# A nanobody against a Flavobacterium DUF306 protein

An isoleucine sits on a loop of this target, a DUF306 domain-containing protein from Flavobacterium, offering a hydrophobic side chain for a binder to pack against. Nearby strands add a mix of acidic, small polar and nonpolar residues.

Target sequence: MKRILTLGAIGLIALFESCGTAKSGPAIDILTDTNWQLTTINGKAADSTNYNSGLPVAYFSTDNKITGNGGCNRYNGSYNINDEGGINISQMASTKMFCPGNGESDYLKALESADGASVEKDKLVLLKGIEEVLVFKPKK

Starting nanobody: QVQLQESGGGLVQAGGSLRLSCAVSGIILSDYTMYWYRQAPGKQRELVAIIFISGMKRYADSAKGRFTISRDNTKNTVYLQMDNLKPEDTAVYYCNAKSGSLDYWGQGTQVTVSS

Here is the predicted structure of the unmutated complex.
Amino acid sequence: MKRILTLGAIGLIALFESCGTAKSGPAIDILTDTNWQLTTINGKAADSTNYNSGLPVAYFSTDNKITGNGGCNRYNGSYNINDEGGINISQMASTKMFCPGNGESDYLKALESADGASVEKDKLVLLKGIEEVLVFKPKK
Amino acid sequence: QVQLQESGGGLVQAGGSLRLSCAVSGIILSDYTMYWYRQAPGKQRELVAIIFISGMKRYADSAKGRFTISRDNTKNTVYLQMDNLKPEDTAVYYCNAKSGSLDYWGQGTQVTVSS
Repeated sequence: MKRILTLGAIGLIALFESCGTAKSGPAIDILTDTNWQLTTINGKAADSTNYNSGLPVAYFSTDNKITGNGGCNRYNGSYNINDEGGINISQMASTKMFCPGNGESDYLKALESADGASVEKDKLVLLKGIEEVLVFKPKK
Repeated sequence: QVQLQESGGGLVQAGGSLRLSCAVSGIILSDYTMYWYRQAPGKQRELVAIIFISGMKRYADSAKGRFTISRDNTKNTVYLQMDNLKPEDTAVYYCNAKSGSLDYWGQGTQVTVSS
């Protein structure tokens, strides 16, 4: 509901809404059309040996939910992103299987810490301040 | 041949301003994420500012509120506006362009801030 002045129904007078409108731009379309597979965490290549269920994956739905695999458990949460690349990821929950090591906890902590997102066709970067905390590529 | 040429450095008193330029040739600037780094004597090189392909900008805590990164794609040039300069901003400033595995660096421009 953050963009309450947003996309209208089909038909009459599809006017562009000003400030606060929902947008269907190339960046948001790319973000939500892709399963994103982790390649880098906290500046280091993601090591698959730290992730028992495979490298983490993130999917961003058009209804502002994030889901995926954290390397051990499945997780879900909420996200909001603005036109300036600011992102907030919150209300994270996961299943509770045991896996040794810190891979998943490091991933989910980095994910929830992010306050910026740079979205490109072949690359998603999540940042905290100036630090690139997570980098993803499309999973096909 | 890709070349990144920094300019605009020099000596300035604390509280002053400088504008650094990075003139780029051999690449299309809008296809690269552009970075400003700095390296003070005896210290490791540190990231100061980023401008992503999308135009999103990010700053180190030490630069926030004082420095502004920008680019002009028609002049193929990246800028760093530095305001309210402090002696601890003294360093060689480097421009950097990255895309995938491609990683290009300039030679640097000296900024010296006197008290």

Numbering runs sequentially along each chain, without an antibody scheme. The isoleucine is the target's I130, and the nanobody meets it and the neighboring strands mostly through CDR2.

All structures and outcomes here are computed, not measured, with binding changes taken from how a structure prediction model scores each interface. Every mutant is compared with the baseline, the best design up to that point.

## I50L

The binder's I50, in CDR2, packs against the target's I130. Swapping it for its isomer, leucine, makes predicted affinity fall sharply, and the model cannot place the nanobody with confidence. Leucine branches one carbon farther from the backbone, so shape probably matters here as well as hydrophobicity.

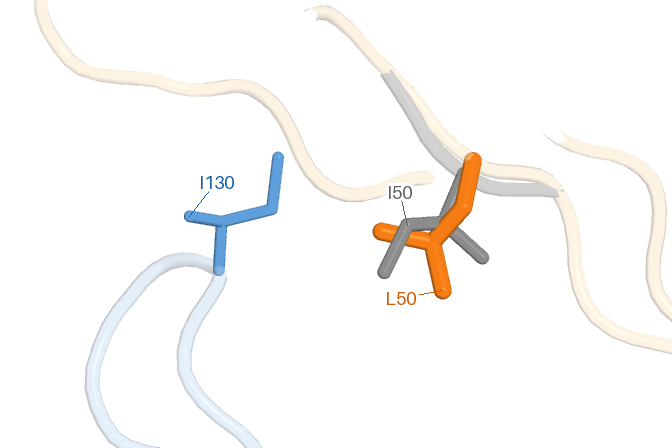
The I50L mutation beside I130, with the old side chain in gray, the new one in orange and target residues in blue. These views use one predicted model apiece and draw its polar contacts as dashes; the text goes by what most predictions agree on, which may be fewer bonds.

## R58Y

R58, also in the binder's CDR2, forms a salt bridge with the target's D115, hydrogen bonds to the backbone of D115 and G129, and leans on I130. With tyrosine here, the nanobody is far less likely to bind, by the model. No reliable pose emerges, plausibly because a neutral ring cannot replace the salt bridge.

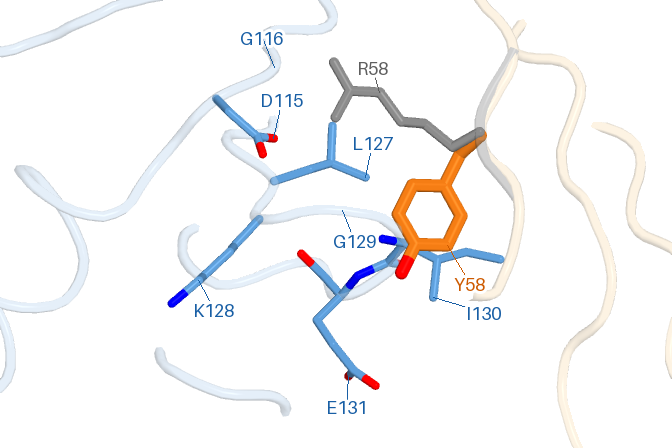
R58Y shown with target residues D115, G129 and I130.

## R58K

Lysine retains the positive charge that R58 presents to the target's D115. The predicted effect is strongly negative, and the binding mode becomes uncertain. Charge alone seems insufficient: arginine's flat guanidinium group can donate hydrogen bonds across a wider span than lysine's single amine.

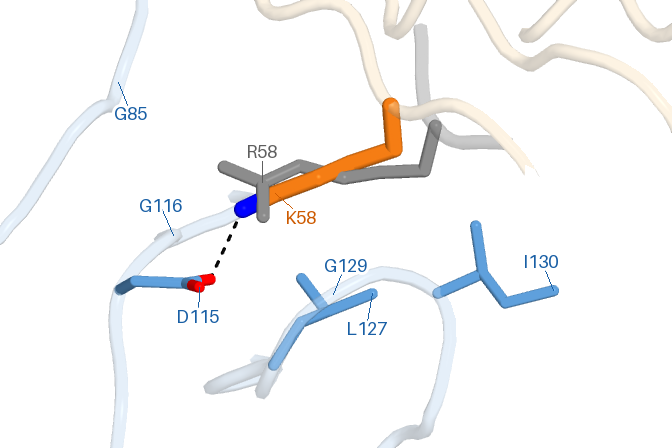
R58K near the target's D115, G129 and I130.

## Y59A

The binder's Y59, in CDR2, only grazes the target's I130. Trimming it to alanine leaves predicted affinity essentially unchanged. A59 makes the same marginal contact, suggesting that the ring adds little to the interface. The baseline keeps its tyrosine.

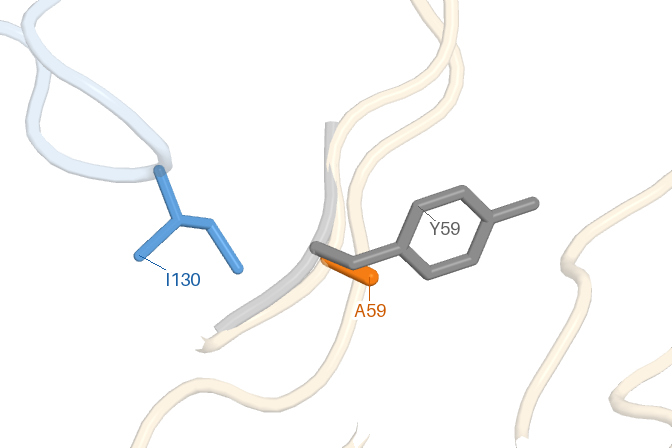
Y59A next to the target's I130.

## R58I

Besides its polar bonds to D115 and G129, the binder's R58 packs on the target's I130. Isoleucine offers a purely hydrophobic side chain in its place. This mutant is far inferior by the score and has no dependable pose. Nonpolar packing apparently cannot stand in for arginine's charge and hydrogen bonds.

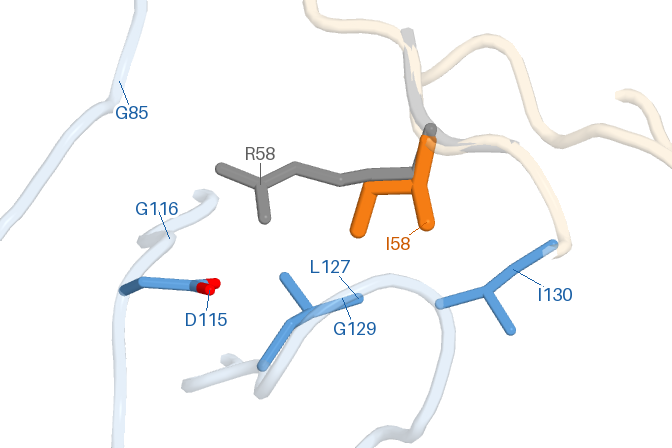
R58I with D115, G129 and I130 of the target.

## F52Y

The binder's F52, in CDR2, lies against the target's strand residues S118 and L127. Tyrosine adds a hydroxyl to the ring, and predicted affinity rises. Y52 keeps both contacts and also reaches the target's E132, packing against it and forming a hydrogen bond. That bond is the likely source of the gain, and F52Y joins the baseline.

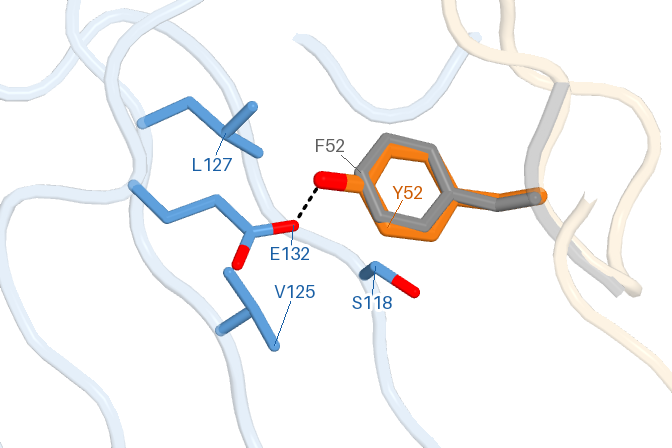
F52Y among target residues S118, V125, L127 and E132.

## R58Y alongside Y52

In this baseline, the binder's R58 keeps its bonds to the target's D115 and G129 and packs on both L127 and I130. Replacing it with tyrosine has a large negative predicted effect. The model again finds no convincing pose, so the added bond at position 52 does not appear to compensate for losing arginine.

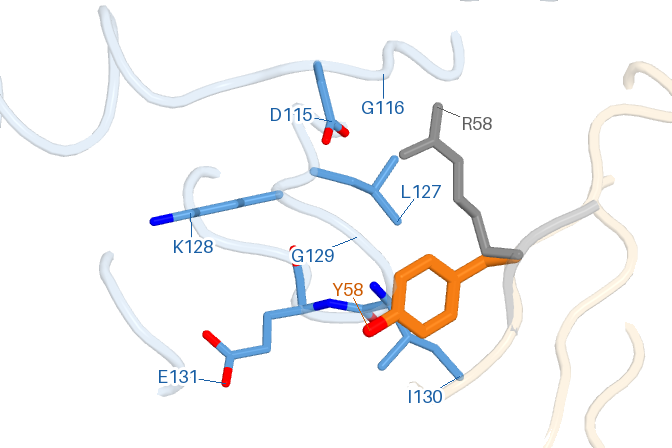
R58Y with the target's D115, L127, G129 and I130.

## Y35K

The binder's Y35, in CDR1, brushes the target's E132. Lysine puts a positive charge near that acid. By the model, the mutant is less likely to bind. K35 makes no consistent contact with the target, so it seems to give up the ring without gaining a salt bridge.

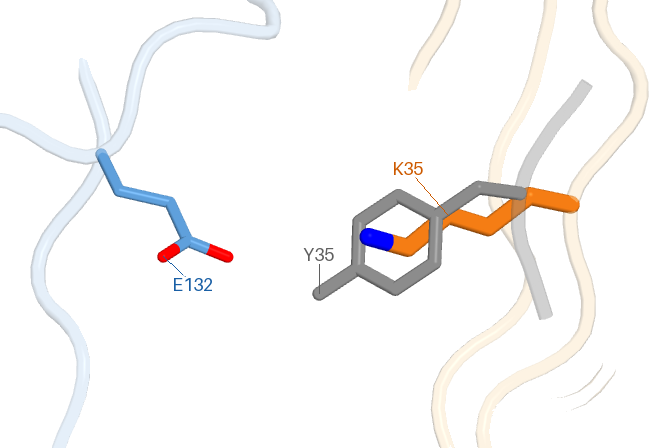
Y35K near the target's E132.

## M56V

The binder's M56, in CDR2, rests on the target's G85, A117 and S118. With the shorter, branched valine, predicted affinity climbs steeply.

V56 still packs on G85 and S118 but lets go of A117. Elsewhere, the binder's S54 gains a hydrogen bond to S118, while R58 gains packing on G129 and loses its bond to the D115 backbone. A compact side chain may let CDR2 settle more comfortably against the strand. M56V is carried forward.

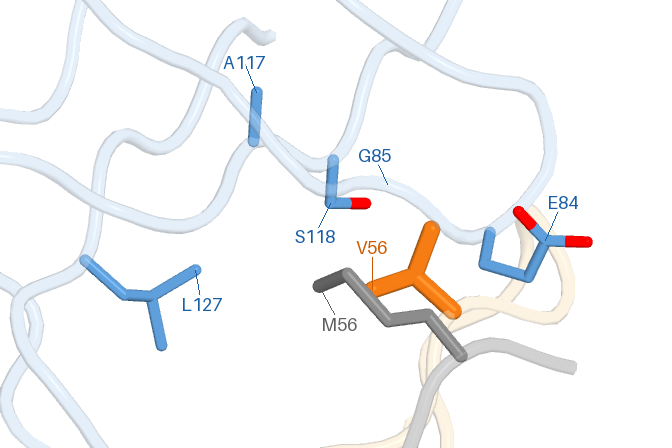
M56V beside target residues G85, A117 and S118.

## V56Q

The binder's V56 contacts the target's G85 and S118. Glutamine is longer and ends in a polar amide. By the score, the result is far inferior to the baseline.

Q56 packs on S118 and hydrogen bonds to the A117 backbone. The binder's Y35 also gains a bond to E132, as does the I53 backbone to E120. However, the S54 bond to S118 disappears, along with R58's packing on G129. Like methionine, glutamine may be too long for the fit that valine allows, and new hydrogen bonds do not make up for it.

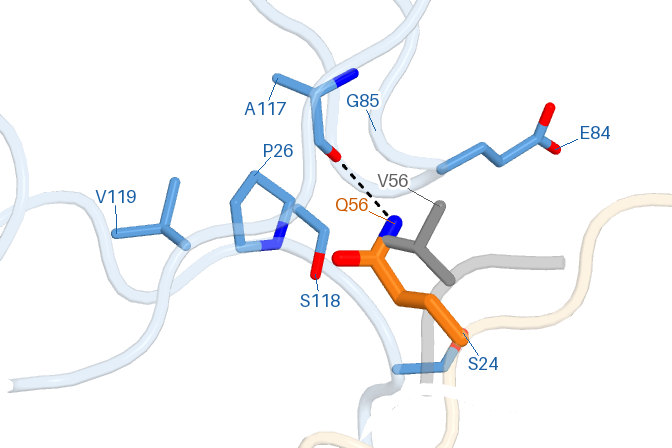
V56Q with G85, A117 and S118 of the target.

## Y52V

The binder's Y52 covers the target's S118, V125 and L127 and hydrogen bonds to E132. Putting valine there causes a large fall in predicted affinity and leaves the pose unresolved. Valine is probably too small to span this patch, and it has no way to bond with E132.

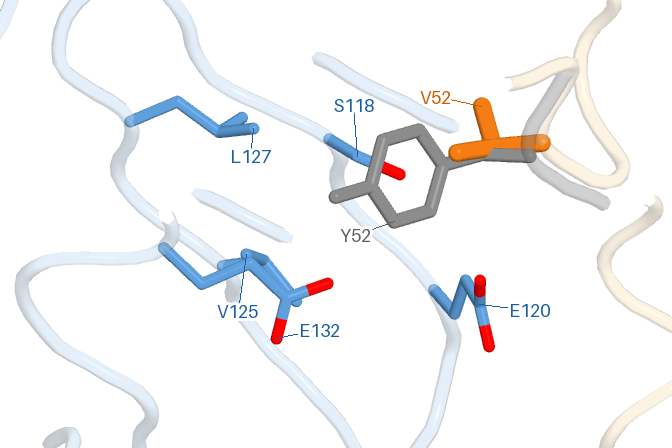
Y52V against the target's S118, V125, L127 and E132.

## R58N

The binder's R58 now packs along the target's D115, L127, G129 and I130, with a salt bridge to D115 and a hydrogen bond to the G129 backbone. Asparagine is a shorter, neutral hydrogen bond donor. The model rates this mutant much less likely to bind and gives it no trustworthy pose. Asparagine presumably lacks both the reach and the charge.

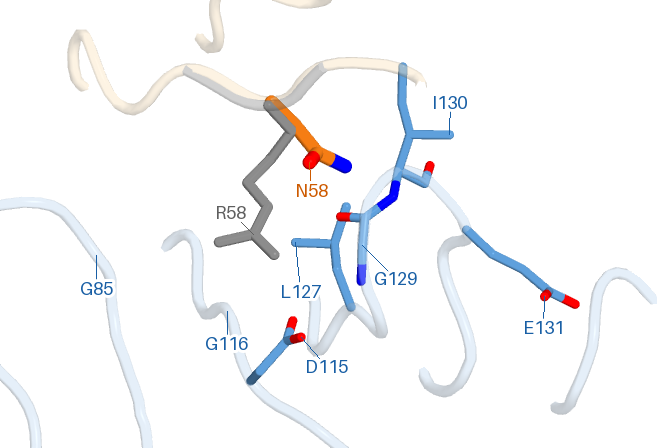
R58N with target residues D115, L127, G129 and I130.

## T33V

The binder's T33, in CDR1, makes only glancing contact with the target's E120. Valine has nearly the same shape, with a methyl in place of the hydroxyl. The predicted effect is negative, and V33 has no lasting contact with the target. A polar group may suit this acidic neighborhood better, though such a faint contact explains little.

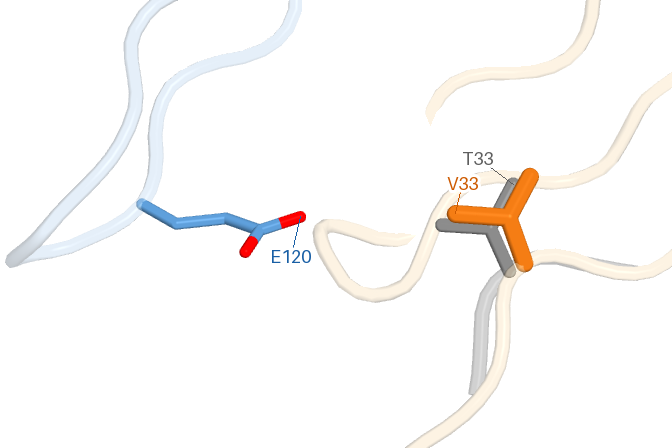
T33V near the target's E120.

## I50V

The binder's I50 still packs on the target's I130. Valine removes one carbon while keeping the branch next to the backbone. This mutant is superior by the score.

V50 holds the I130 contact. R58 regains its hydrogen bond to the D115 backbone but stops packing on G129, and V56 no longer packs on G85. Given the leucine result, this position seems to prefer a beta-branched residue, and the smaller one may leave R58 more room. I50V enters the baseline.

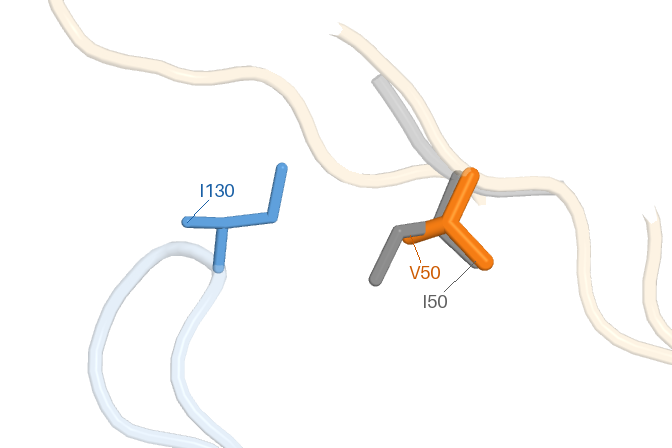
I50V beside the target's I130.

## I53L

The binder's I53, in CDR2, packs against the target's E120. With leucine, the nanobody is about as likely to bind as before, by the model. L53 keeps the packing and adds a hydrogen bond from its own backbone to E120, with no evident benefit. This spot appears to accept either shape, and I53 stays.

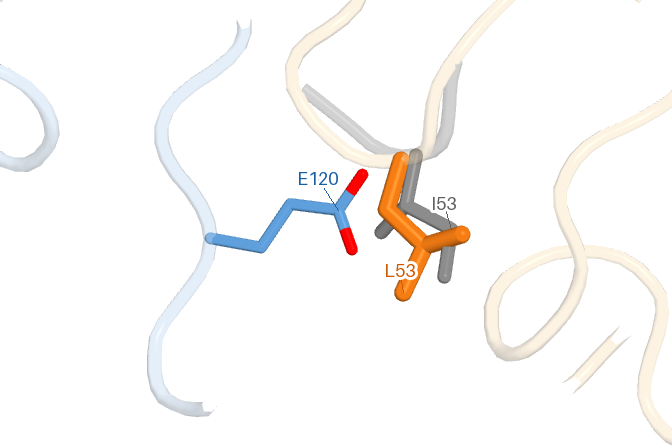
I53L next to the target's E120.

## Y52L

The binder's Y52 packs on the target's S118, V125, L127 and E132 and hydrogen bonds to the last. Leucine offers nonpolar bulk without a ring or hydroxyl. Predicted affinity drops heavily, and the model settles on no clear pose. Together with the valine result, this suggests the patch needs a broad, flat side chain.

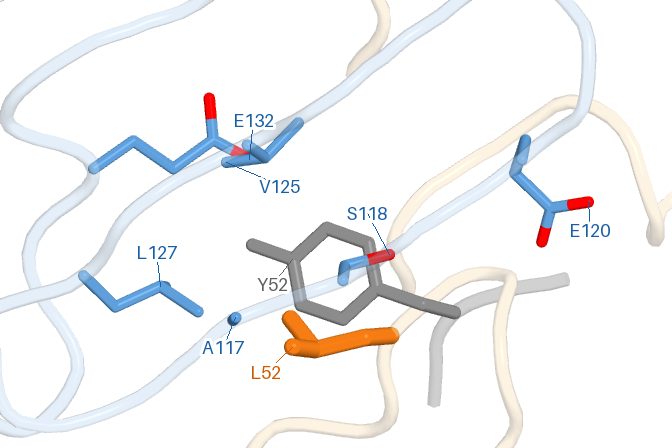
Y52L among S118, V125, L127 and E132 of the target.

## Y52F

Phenylalanine removes only the hydroxyl through which the binder's Y52 bonds to the target's E132. The mutant is inferior by the score. F52 still packs on S118, V125 and L127 but loses E132 entirely. The ring thus seems enough to hold the pose, with the hydroxyl adding a further predicted gain. Y52 remains.

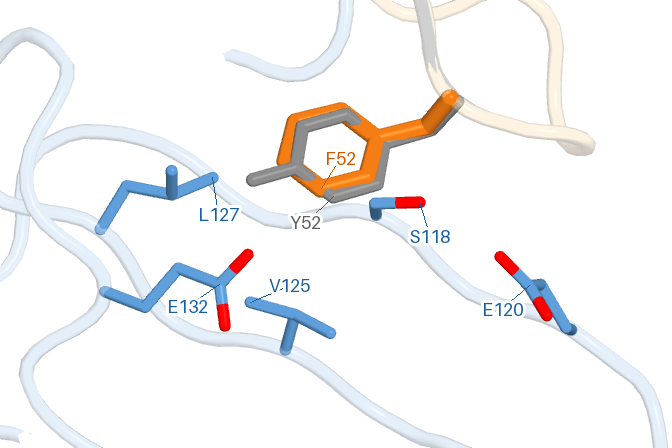
Y52F with the target's S118, V125, L127 and E132.

## T33L

The binder's T33 sits at the fringe of the interface, just brushing the target's E120. Leucine is larger and wholly nonpolar. Its predicted effect is strongly negative, with no well-defined pose. As with valine, the hydroxyl is gone, and the added bulk may crowd the site, although the contacts do not establish a cause.

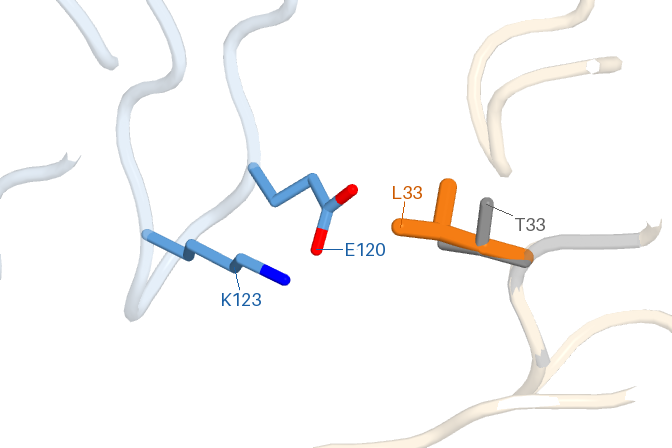
T33L near target residues E120 and K123.

## The design with I50V, F52Y and M56V

The best design overall carries these three CDR2 mutations. It is far superior to the starting nanobody by the score, and its interface is predicted with confidence.

Final sequence: QVQLQESGGGLVQAGGSLRLSCAVSGIILSDYTMYWYRQAPGKQRELVAVIYISGVKRYADSAKGRFTISRDNTKNTVYLQMDNLKPEDTAVYYCNAKSGSLDYWGQGTQVTVSS

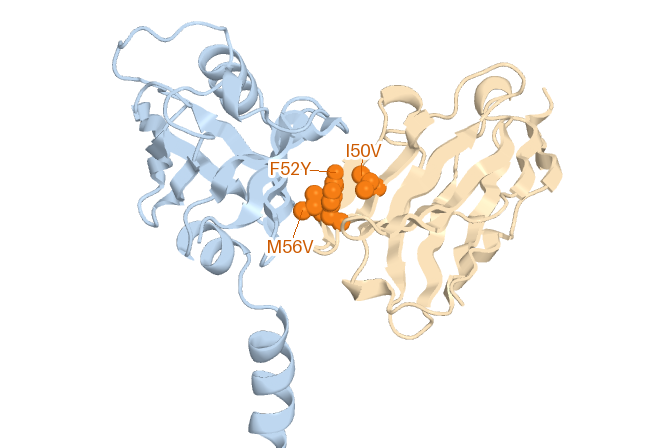
The whole final complex, with the target in pale blue, the binder in pale orange and the side chains changed by I50V, F52Y and M56V as orange spheres.

## What this target wants

The predictions favor an interface carried by binder positions 58 and 52. At 58 they call for arginine, which pairs with the target's D115, bonds to the backbone of D115 and G129, and packs on L127 and I130. Lysine, asparagine, isoleucine and tyrosine all lose the modelled pose. At 52 they favor an aromatic ring over the target's S118, V125 and L127, preferably tyrosine for its bond to E132. Aliphatic replacements fare very poorly.

Around these anchors, the model prefers compact, beta-branched hydrophobic residues. Valine at 50 joins the framework's L47 against the target's I130, and valine at 56 rests on the target's S118, to which the binder's S54 hydrogen bonds. Positions 53 and 59 tolerate the mutations tried. The predictions argue against leucine at 50, long side chains at 56, nonpolar replacements for T33 and lysine at 35, even though those CDR1 positions make little contact with the target.